Side-chain replacements in a minibinder against a response regulator receiver domain

The target is a response regulator receiver domain-containing protein from Catalinimonas alkaloidigena.

Target sequence: MKKLRTILIIDDDPIFTEMATMIIKHWQLSEHVISALNGKEGLALLQKYCGADPSSLCPDLILLDINMPVMNGFEFLEEFQHLAFVETPQVIVCTSSQELYDLEKVQKLGVIGNMGKPFKPAKLQEIMEAWEHQHNL

Starting binder sequence: EIDEYIDEFIEELKEILKKNNEEGKELGEELEEEFREVRRQGDEEKLFFFLVDMTERVKEYLRNNKIFKRDERRIRSKLLRLAKRARQ

Computed backbone of the complex, before any changes:
């Protein structure tokens, strides 16, 4: 897979975020990592960095948890669809196994893949390579 | 060096979890034994994978078992600190 510019992690568990960041940096999967504790903070970061003149911190990829307080992952995806981007971030759902039953709803909202926790770089690479292949990138 | 921090965490975790229930005692003993084997091998990548796996198993235990809130907060705080040290 091509090295990403910025990954945004949206997850209410700071332990997960720290572990995922460690793996992303160790495996050099992205130049930058930013994070939000819920969907509302995630949307605020996207609006801040992804305007008409996007920052280097505007993400190419979002790792999205579903079960979060304030604004859950489904609510985030609904609002995300209304944002305008120069280059649209791709979304991968990264959540616990007990949330697998929501897969159909998630896929209808345009995500490119899903994975369980713990975060595994090989699974991320698999999803990204499949998406890149489908889009001749 | 991160292996020294993991060792300290497992020692503290075992003390807390064995007092909670039998599942906790078993988890602590399993993690200790698995960590000894990973540490003996000296493979940094296997150590990172162990750290990630241990973290998820501890979090799963906390989700599925009743434990004093003070103990849960202590375990989660130490896990967060351990994760931050591993990033360095």
């Amino acid at each position: 897979m091509k090295k990403l510019r910025t990954i945004l992690i949206i997850d209410d568990d700071p332990i997960f975020t720290e572990m995922a960041t460690m793996i992303i940096k160790h495996w050099q999967l992205s130049e930058h990592v930013i994070s939000a504790l819920n969907g509302k903070e995630g949307l605020a970061l996207l609006q801040k960095y992804c305007g008409a003149d996007p920052s280097s911190l505007c993400p190419d990829l979002i790792l999205l948890d579903i079960n979060m307080p304030v604004m859950n992952g489904f609510e985030f995806l609904e609002e995300f669809q209304h944002l305008a981007f120069v280059e649209t971030p791709q979304v991968i759902v990264c959540t616990s196994s007990q949330e697998l039953y929501d897969l159909e709803k998630v896929q209808k909202l345009g995500v490119i893949g899903n994975m369980g926790k713990p975060f595994k770089p090989a699974k991320l690479q698999e999803i990204m390579e499949a998406w890149e292949h489908q889009h001749n990138l | 060096e991160i292996d020294e921090y993991i060792d300290e965490f497992i020692e503290e975790l075992k003390e807390i979890l064995k007092k909670n229930n039998e599942e906790g005692k078993e988890l602590g003993e399993e993690l200790e034994e698995e960590f000894r084997e990973v540490r003996r091998q000296g493979d940094e990548e296997k150590l990172f994978f162990f750290l990630v796996d241990m973290t998820e198993r501890v979090k799963e235990y906390l989700r599925n078992n009743k434990i004093f809130k003070r103990d849960e907060r202590r375990i989660r705080s130490k896990l967060l600190r351990l994760a931050k040290r591993a990033r360095q």

All structures and effects described here are computed predictions, and no binding was measured.

Step 1. The binder receives Phe68→Leu and Arg81→Glu, and predicted affinity is essentially unchanged. Position 68 lies in a loop and position 81 in helix 4, and neither holds a steady contact with the target before or after replacement. This probably explains why a smaller hydrophobic residue and a charge reversal pass unnoticed. The starting design remains the parent, the best design so far and the basis for the next step.

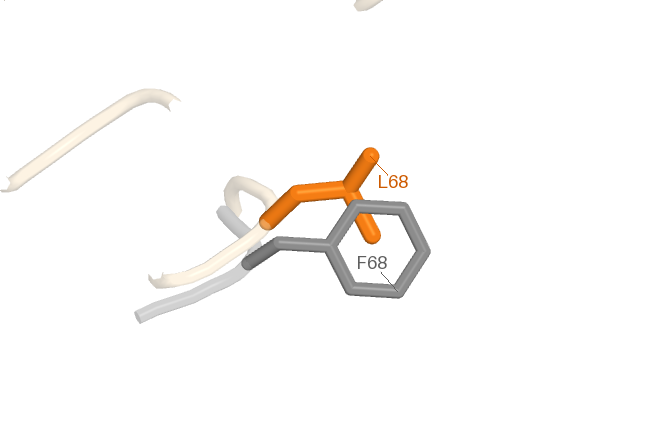
Phe68→Leu, with the old side chain gray and the new one orange; target residues, blue in the close-ups, are too distant to be drawn here. Only one of the repeated predictions is pictured each time, with dashes for its possible hydrogen bonds; the text counts only contacts that most of the models share.

Step 2. With Glu45→Lys in binder helix 3, predicted affinity increases greatly. Both side chains lie against target Trp27, so the position keeps its partner. The new contacts appear nearby, where binder Phe48 reaches target Trp27, Phe49 reaches Pro121 and Val52 reaches Met19. The gain may come from helix 3 settling more closely onto this hydrophobic surface, although the contacts do not show why lysine brings that about. The Lys45 design becomes the parent.

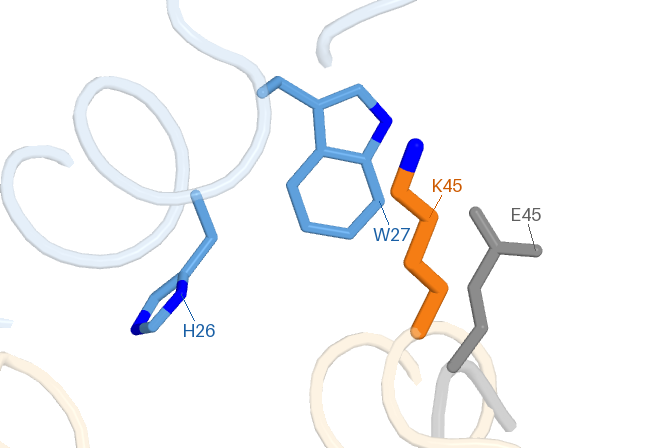
Glu45→Lys beside target His26 and Trp27.

Step 3. Lys45→Asp and Val52→Ala, both in helix 3, give a design that is superior by the score. Asp45 stays against target Trp27 and adds a hydrogen bond to His26, whose ring can donate to a carboxylate. Ala52 retains target Pro118 but gives up the contacts that valine makes with Met19 and Ile23. Elsewhere, binder Glu44 meets target His26 and Glu56 meets Lys117, while the backbone of binder residues 86 and 87 loses hydrogen bonds to target His26 and Lys25. The return to an acidic residue suggests that position 45 does not need a positive charge. The credit cannot be divided between the replacements, and both are carried forward.

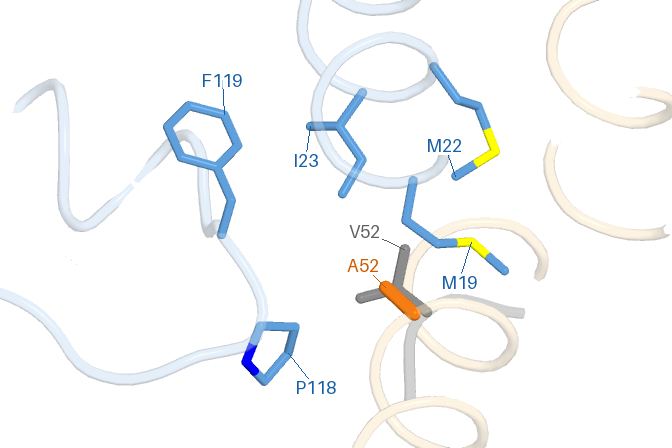
Val52→Ala among target Met19, Met22, Ile23, Pro118 and Phe119.

Step 4. Predicted affinity is lower with Ala52→Glu in helix 3 and Ala83→Leu in helix 4. Glu52 leaves target Pro118 for Met19 and Ile23, placing a charged group among nonpolar side chains. Leu83 keeps target Glu18 and Met19 and extends to Met22. Binder Phe48 gains target Ile23, but Glu44 loses His26 and Asp45 loses both His26 and Trp27. The added bulk may displace the early part of helix 3, or the carboxylate may be costly to bury; either replacement could be responsible. The parent is retained.

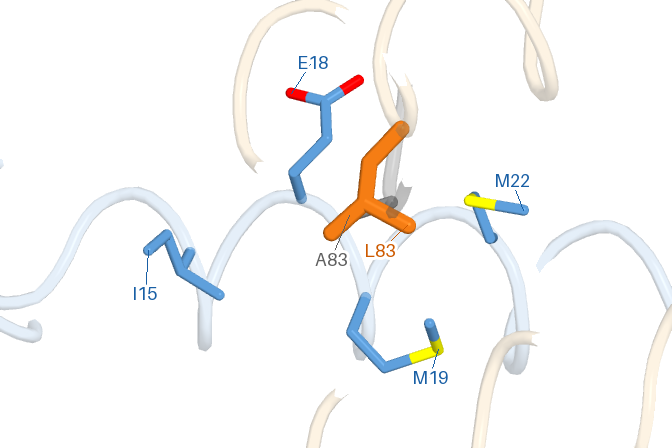
Ala83→Leu with target Ile15, Glu18, Met19 and Met22.

Step 5. The pair Phe48→Asn and Arg87→Ser leaves predicted affinity about level. Asn48 still touches target Met22 and Trp27, though no longer His26. In helix 4, Ser87 exchanges the salt bridge to target Glu18 for a hydrogen bond, keeps Met22, loses Thr21 and removes a positive charge from the vicinity of Lys25. Binder Thr55 and Lys59 take up target Ile15 as Arg76 releases it, and helix 4 sheds some other contacts. Gains and losses may offset each other, and neither replacement is kept.

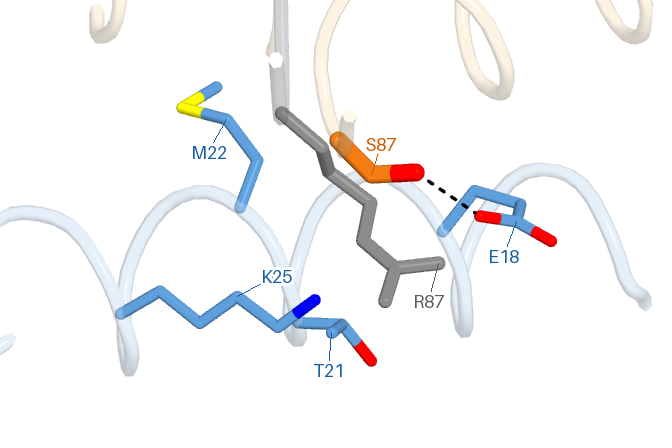
Arg87→Ser near target Glu18, Thr21, Met22 and Lys25.

Step 6. When Glu56→Tyr in helix 3 is combined with Arg76→Ala in helix 4, predicted affinity decreases sharply. Tyr56 contacts target Lys117 and Pro118, as glutamate does, but offers no negative charge to the lysine. Ala76 only grazes target Ile15, which the long arginine side chain covers in the parent. Binder Ala52 also loses target Pro118, and Leu79 loses Ile15. Lost charge complementarity and poorer cover of Ile15 are both plausible causes, and the design is discarded.

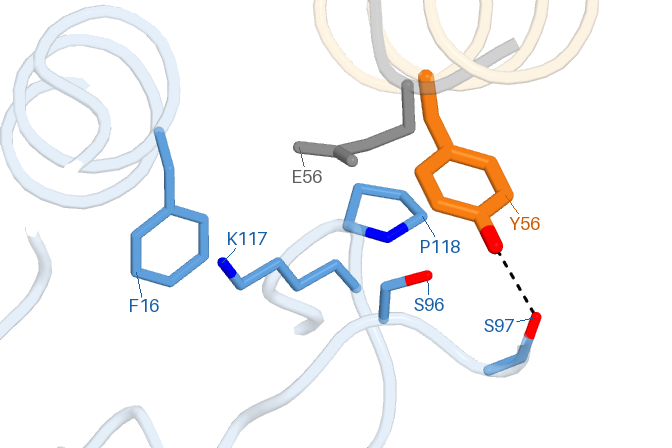
Glu56→Tyr with target Phe16, Ser96, Ser97, Lys117 and Pro118.

Step 7. Phe48→Val, made alone, has no clear effect on predicted affinity. Valine reaches the same target residues as phenylalanine: Met22, His26 and Trp27. Binder Leu51 gains target Met22, while Phe49 loses Pro121. Together with the asparagine of step 5, this suggests that position 48 does not need an aromatic ring despite its aromatic neighbors on the target. The parent keeps Phe48.

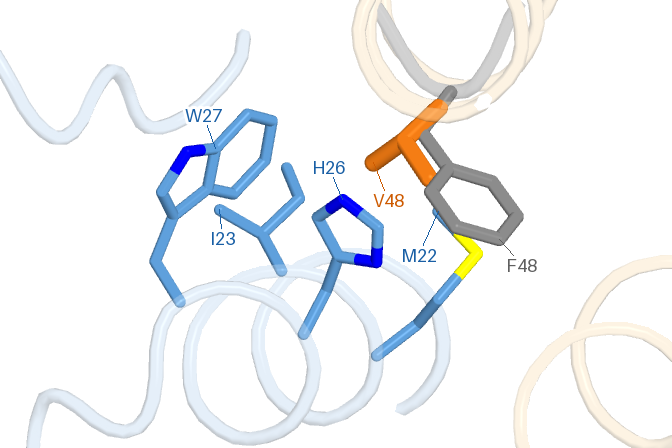
Phe48→Val against target Met22, Ile23, His26 and Trp27.

Step 8. A design carrying Phe49→Tyr and Arg76→Lys is comparable to the parent by the score. Tyr49 preserves the contacts with target Trp27 and Pro121, and Lys76 preserves the contact with Ile15. Both replacements are conservative: tyrosine keeps the ring, and lysine keeps the positive charge and a long aliphatic stem that can rest on isoleucine. Neither is adopted.

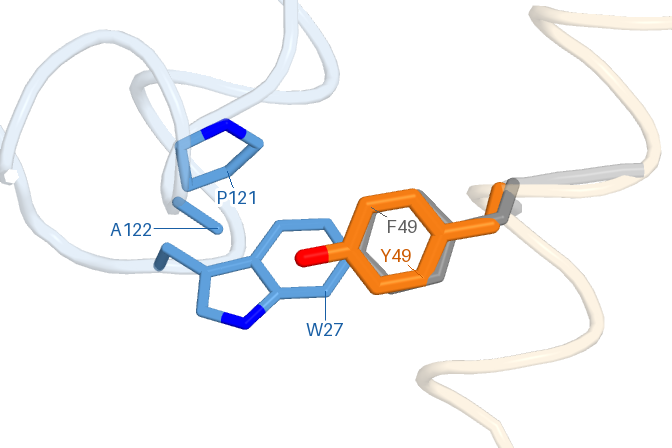
Phe49→Tyr beside target Trp27, Pro121 and Ala122.

Step 9. Asp53→Pro and Glu56→Gln are introduced in helix 3, and predicted affinity is much lower. Residue 53 makes only marginal contact with target Pro118 in either form, and Gln56 still lies against Lys117 and Pro118. Although binder Leu51 gains target Met22, Glu44 loses His26, Arg76 loses Ile15 and Leu80 loses Glu18. Proline lacks the backbone amide hydrogen that a helix requires, so it may distort helix 3, while glutamine removes the charge next to target Lys117. The two effects cannot be separated, and the parent stands.

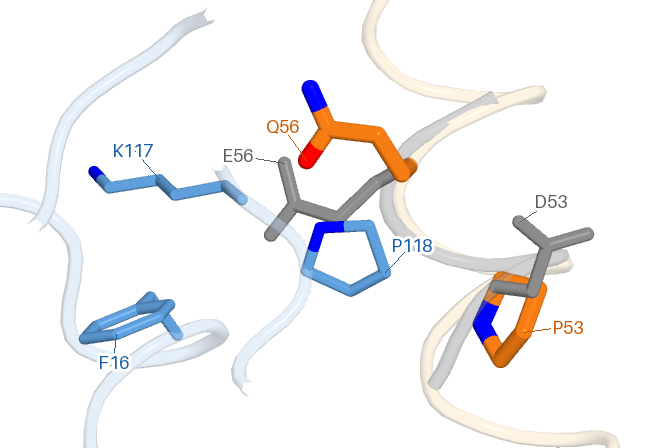
Glu56→Gln and Asp53→Pro near target Phe16, Lys117 and Pro118.

Step 10. After Glu60→Gln in helix 3, predicted affinity stays about the same. Glu60 has no steady partner on the target, whereas Gln60 lies against target Gln98 and forms a hydrogen bond with it. Such a bond at the edge of an interface competes with water and may therefore add little. The replacement is not carried forward.

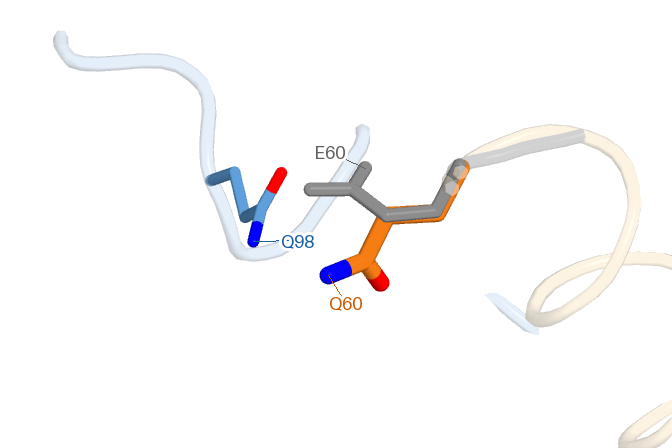
Gln60, from the replacement Glu60→Gln, beside target Gln98.

Step 11. Arg87→Lys produces no appreciable change in predicted affinity. Lysine maintains the salt bridge to target Glu18 and the contacts with Thr21 and Met22, and its charge no longer sits close to Lys25. Any relief of repulsion is apparently too small to register, and Arg87 stays.

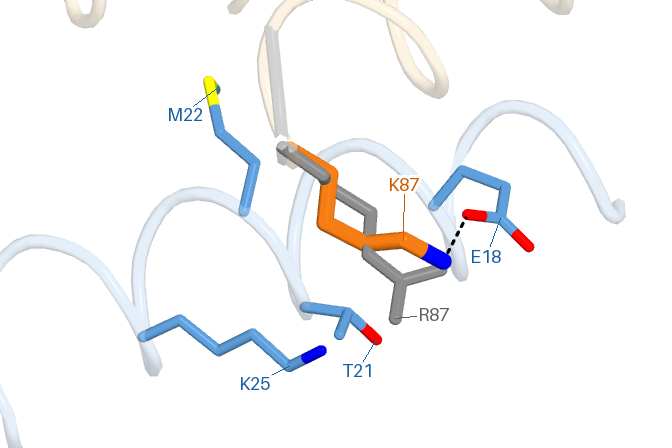
Arg87→Lys with target Glu18, Thr21, Met22 and Lys25.

Step 12. With Ala52→Asn and Arg87→Met, the design is on a par with the parent by the score. Asn52 trades target Pro118 for Ile23 and forms a hydrogen bond to the backbone of Phe119, so position 52 can evidently hold a modest polar group that finds a partner. Met87 keeps target Thr21 and Met22 without the salt bridge to Glu18, and binder Leu51 gains Met22. As in step 5, the salt bridge appears dispensable, although the accompanying replacement could mask a cost. The parent is unchanged.

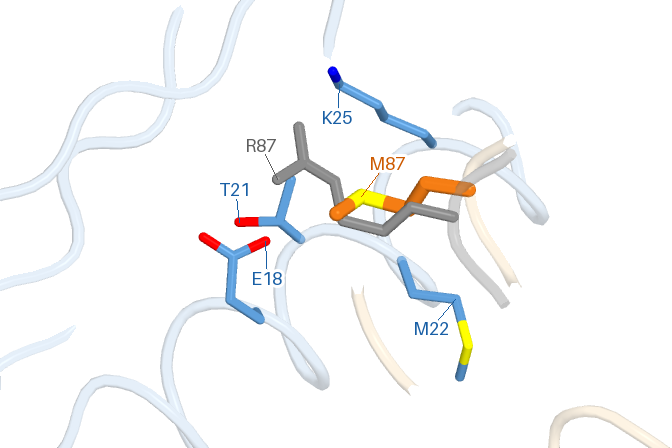
Arg87→Met next to target Glu18, Thr21, Met22 and Lys25.

Step 13. Glu56→Met in helix 3 and Lys84→Thr in helix 4 cause a large decrease in predicted affinity. Met56 retains target Pro118 but loses Lys117, and the short Thr84 scarcely reaches target Glu18, against which lysine rests. Each replacement removes a charge from beside an opposite charge on the target. The repeated losses in designs lacking Glu56 point to that residue, but Lys84 may contribute as well. Both replacements are dropped.

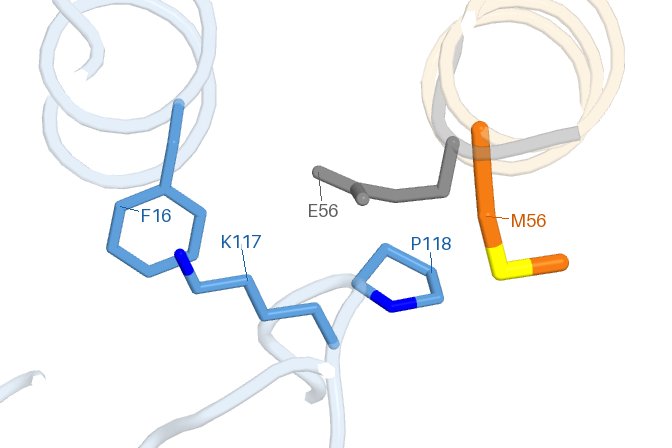
Glu56→Met near target Phe16, Lys117 and Pro118.

Step 14. The combination of Asp45→Ile and Arg76→Asn is far inferior by the score. Ile45 touches target His26 and Trp27 but cannot form the hydrogen bond that aspartate makes. Asn76 still contacts target Ile15, with a shorter, uncharged side chain. Contacts shift along helix 3: binder Phe49 gains target Ile23 and Phe119 and Leu51 gains Met22, while Glu44 loses His26, Phe48 loses Trp27 and Ala52 loses Pro118. A preference for a long basic residue at 76 would fit steps 6 and 8 too, but the loss of a polar residue at 45 is also a possible cause. The parent is kept.

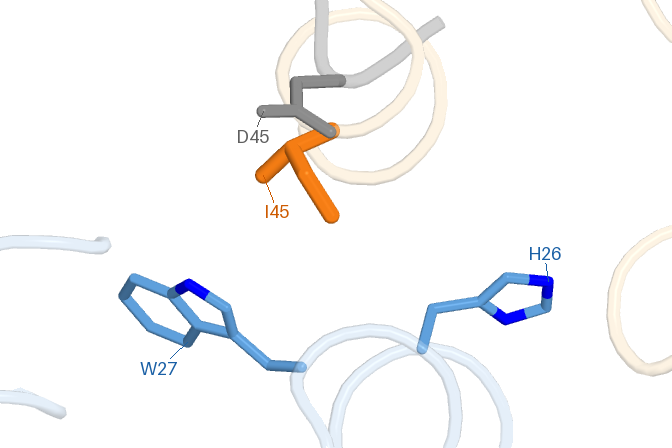
Asp45→Ile beside target His26 and Trp27.

Step 15. The binder receives Phe49→Leu in helix 3 and Ala86→Gly in helix 4, and predicted affinity is higher. Leu49 holds the contacts with target Trp27 and Pro121. Gly86 all but loses the contact that alanine makes with target Met22, while binder Leu51 gains that residue. The smaller side chains may let the helices fit more closely, but the same Leu51 contact also appears in designs that do not improve, so the contacts leave the gain largely unexplained. Both replacements enter the new parent.

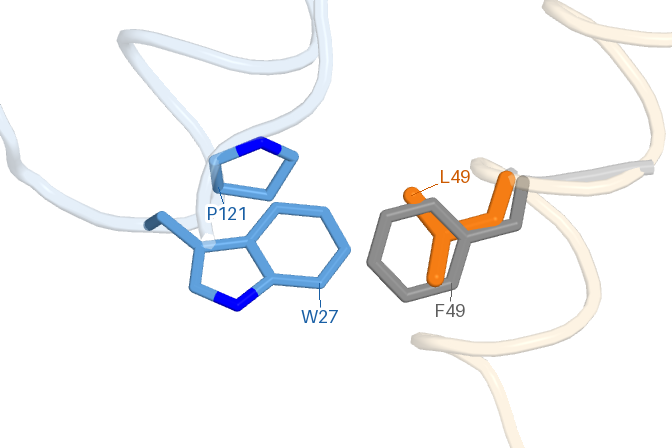
Phe49→Leu against target Trp27 and Pro121.

Step 16. Predicted affinity decreases with Glu56→Asp and Arg87→Phe. Asp56 keeps the negative charge and the contact with target Pro118 but, being shorter, no longer reaches Lys117. Phe87 gives up target Glu18, Thr21 and Met22 and rests on Lys25 instead. Binder Ala52 moves from target Pro118 to Met19. Length may thus matter along with charge at 56, or the loss may reflect Phe87 leaving Met22, which every other residue tried at 87 contacts. Neither replacement is retained.

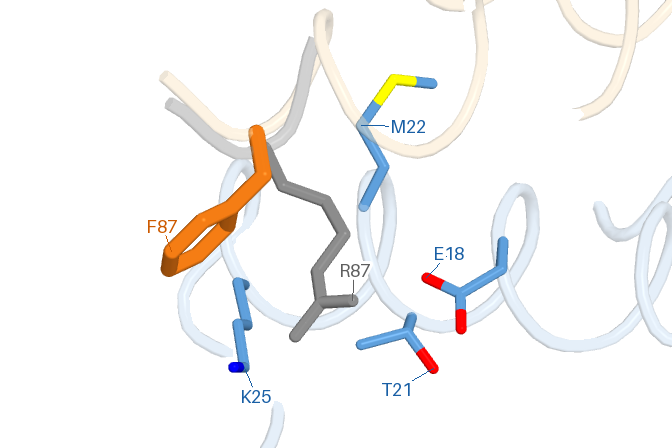
Arg87→Phe with target Glu18, Thr21, Met22 and Lys25.

The best design overall is that of step 15, which differs from the start by Glu45→Asp, Phe49→Leu, Val52→Ala and Ala86→Gly. Its predicted affinity is much higher than that of the starting design, and its interface is modelled with confidence.

Final binder sequence: EIDEYIDEFIEELKEILKKNNEEGKELGEELEEEFREVRRQGDEDKLFLFLADMTERVKEYLRNNKIFKRDERRIRSKLLRLAKRGRQ

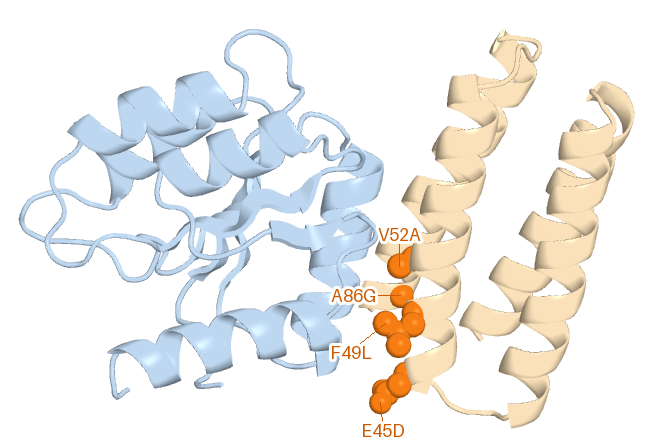
The final complex, with the target pale blue, the binder pale orange and the side chains that differ from the start as orange spheres.

The predictions favor a binder whose helices 3 and 4 cover the target's hydrophobic surface at Ile15, Met19, Met22, Trp27, Pro118 and Pro121. Binder Phe48, Leu49, Leu51, Ala52, Thr55, Leu79, Leu80 and Ala83 provide most of that cover. Large rings are not required: 48 accepts valine, and the best design has leucine at 49, alanine at 52 and 83, and glycine at 86. Around this core, the favored designs place binder Asp45 against target His26 and Trp27, Glu56 against Lys117 and Pro118, arginine or lysine at 76 over Ile15, Lys59 in a salt bridge with Asp13, and Lys84 beside Glu18. Position 87 tolerates arginine, lysine, serine or methionine, all in contact with target Met22, and the replacements at 60, 68 and 81 make little difference.

The predictions most consistently disfavor replacing Glu56, followed by placing a short, uncharged residue at 76. Proline within helix 3, isoleucine at 45, glutamate at 52, leucine at 83, threonine at 84 and phenylalanine at 87 also occur in designs of lower predicted affinity. All of these were tried in pairs, so each is a likely liability whose individual cost remains unknown.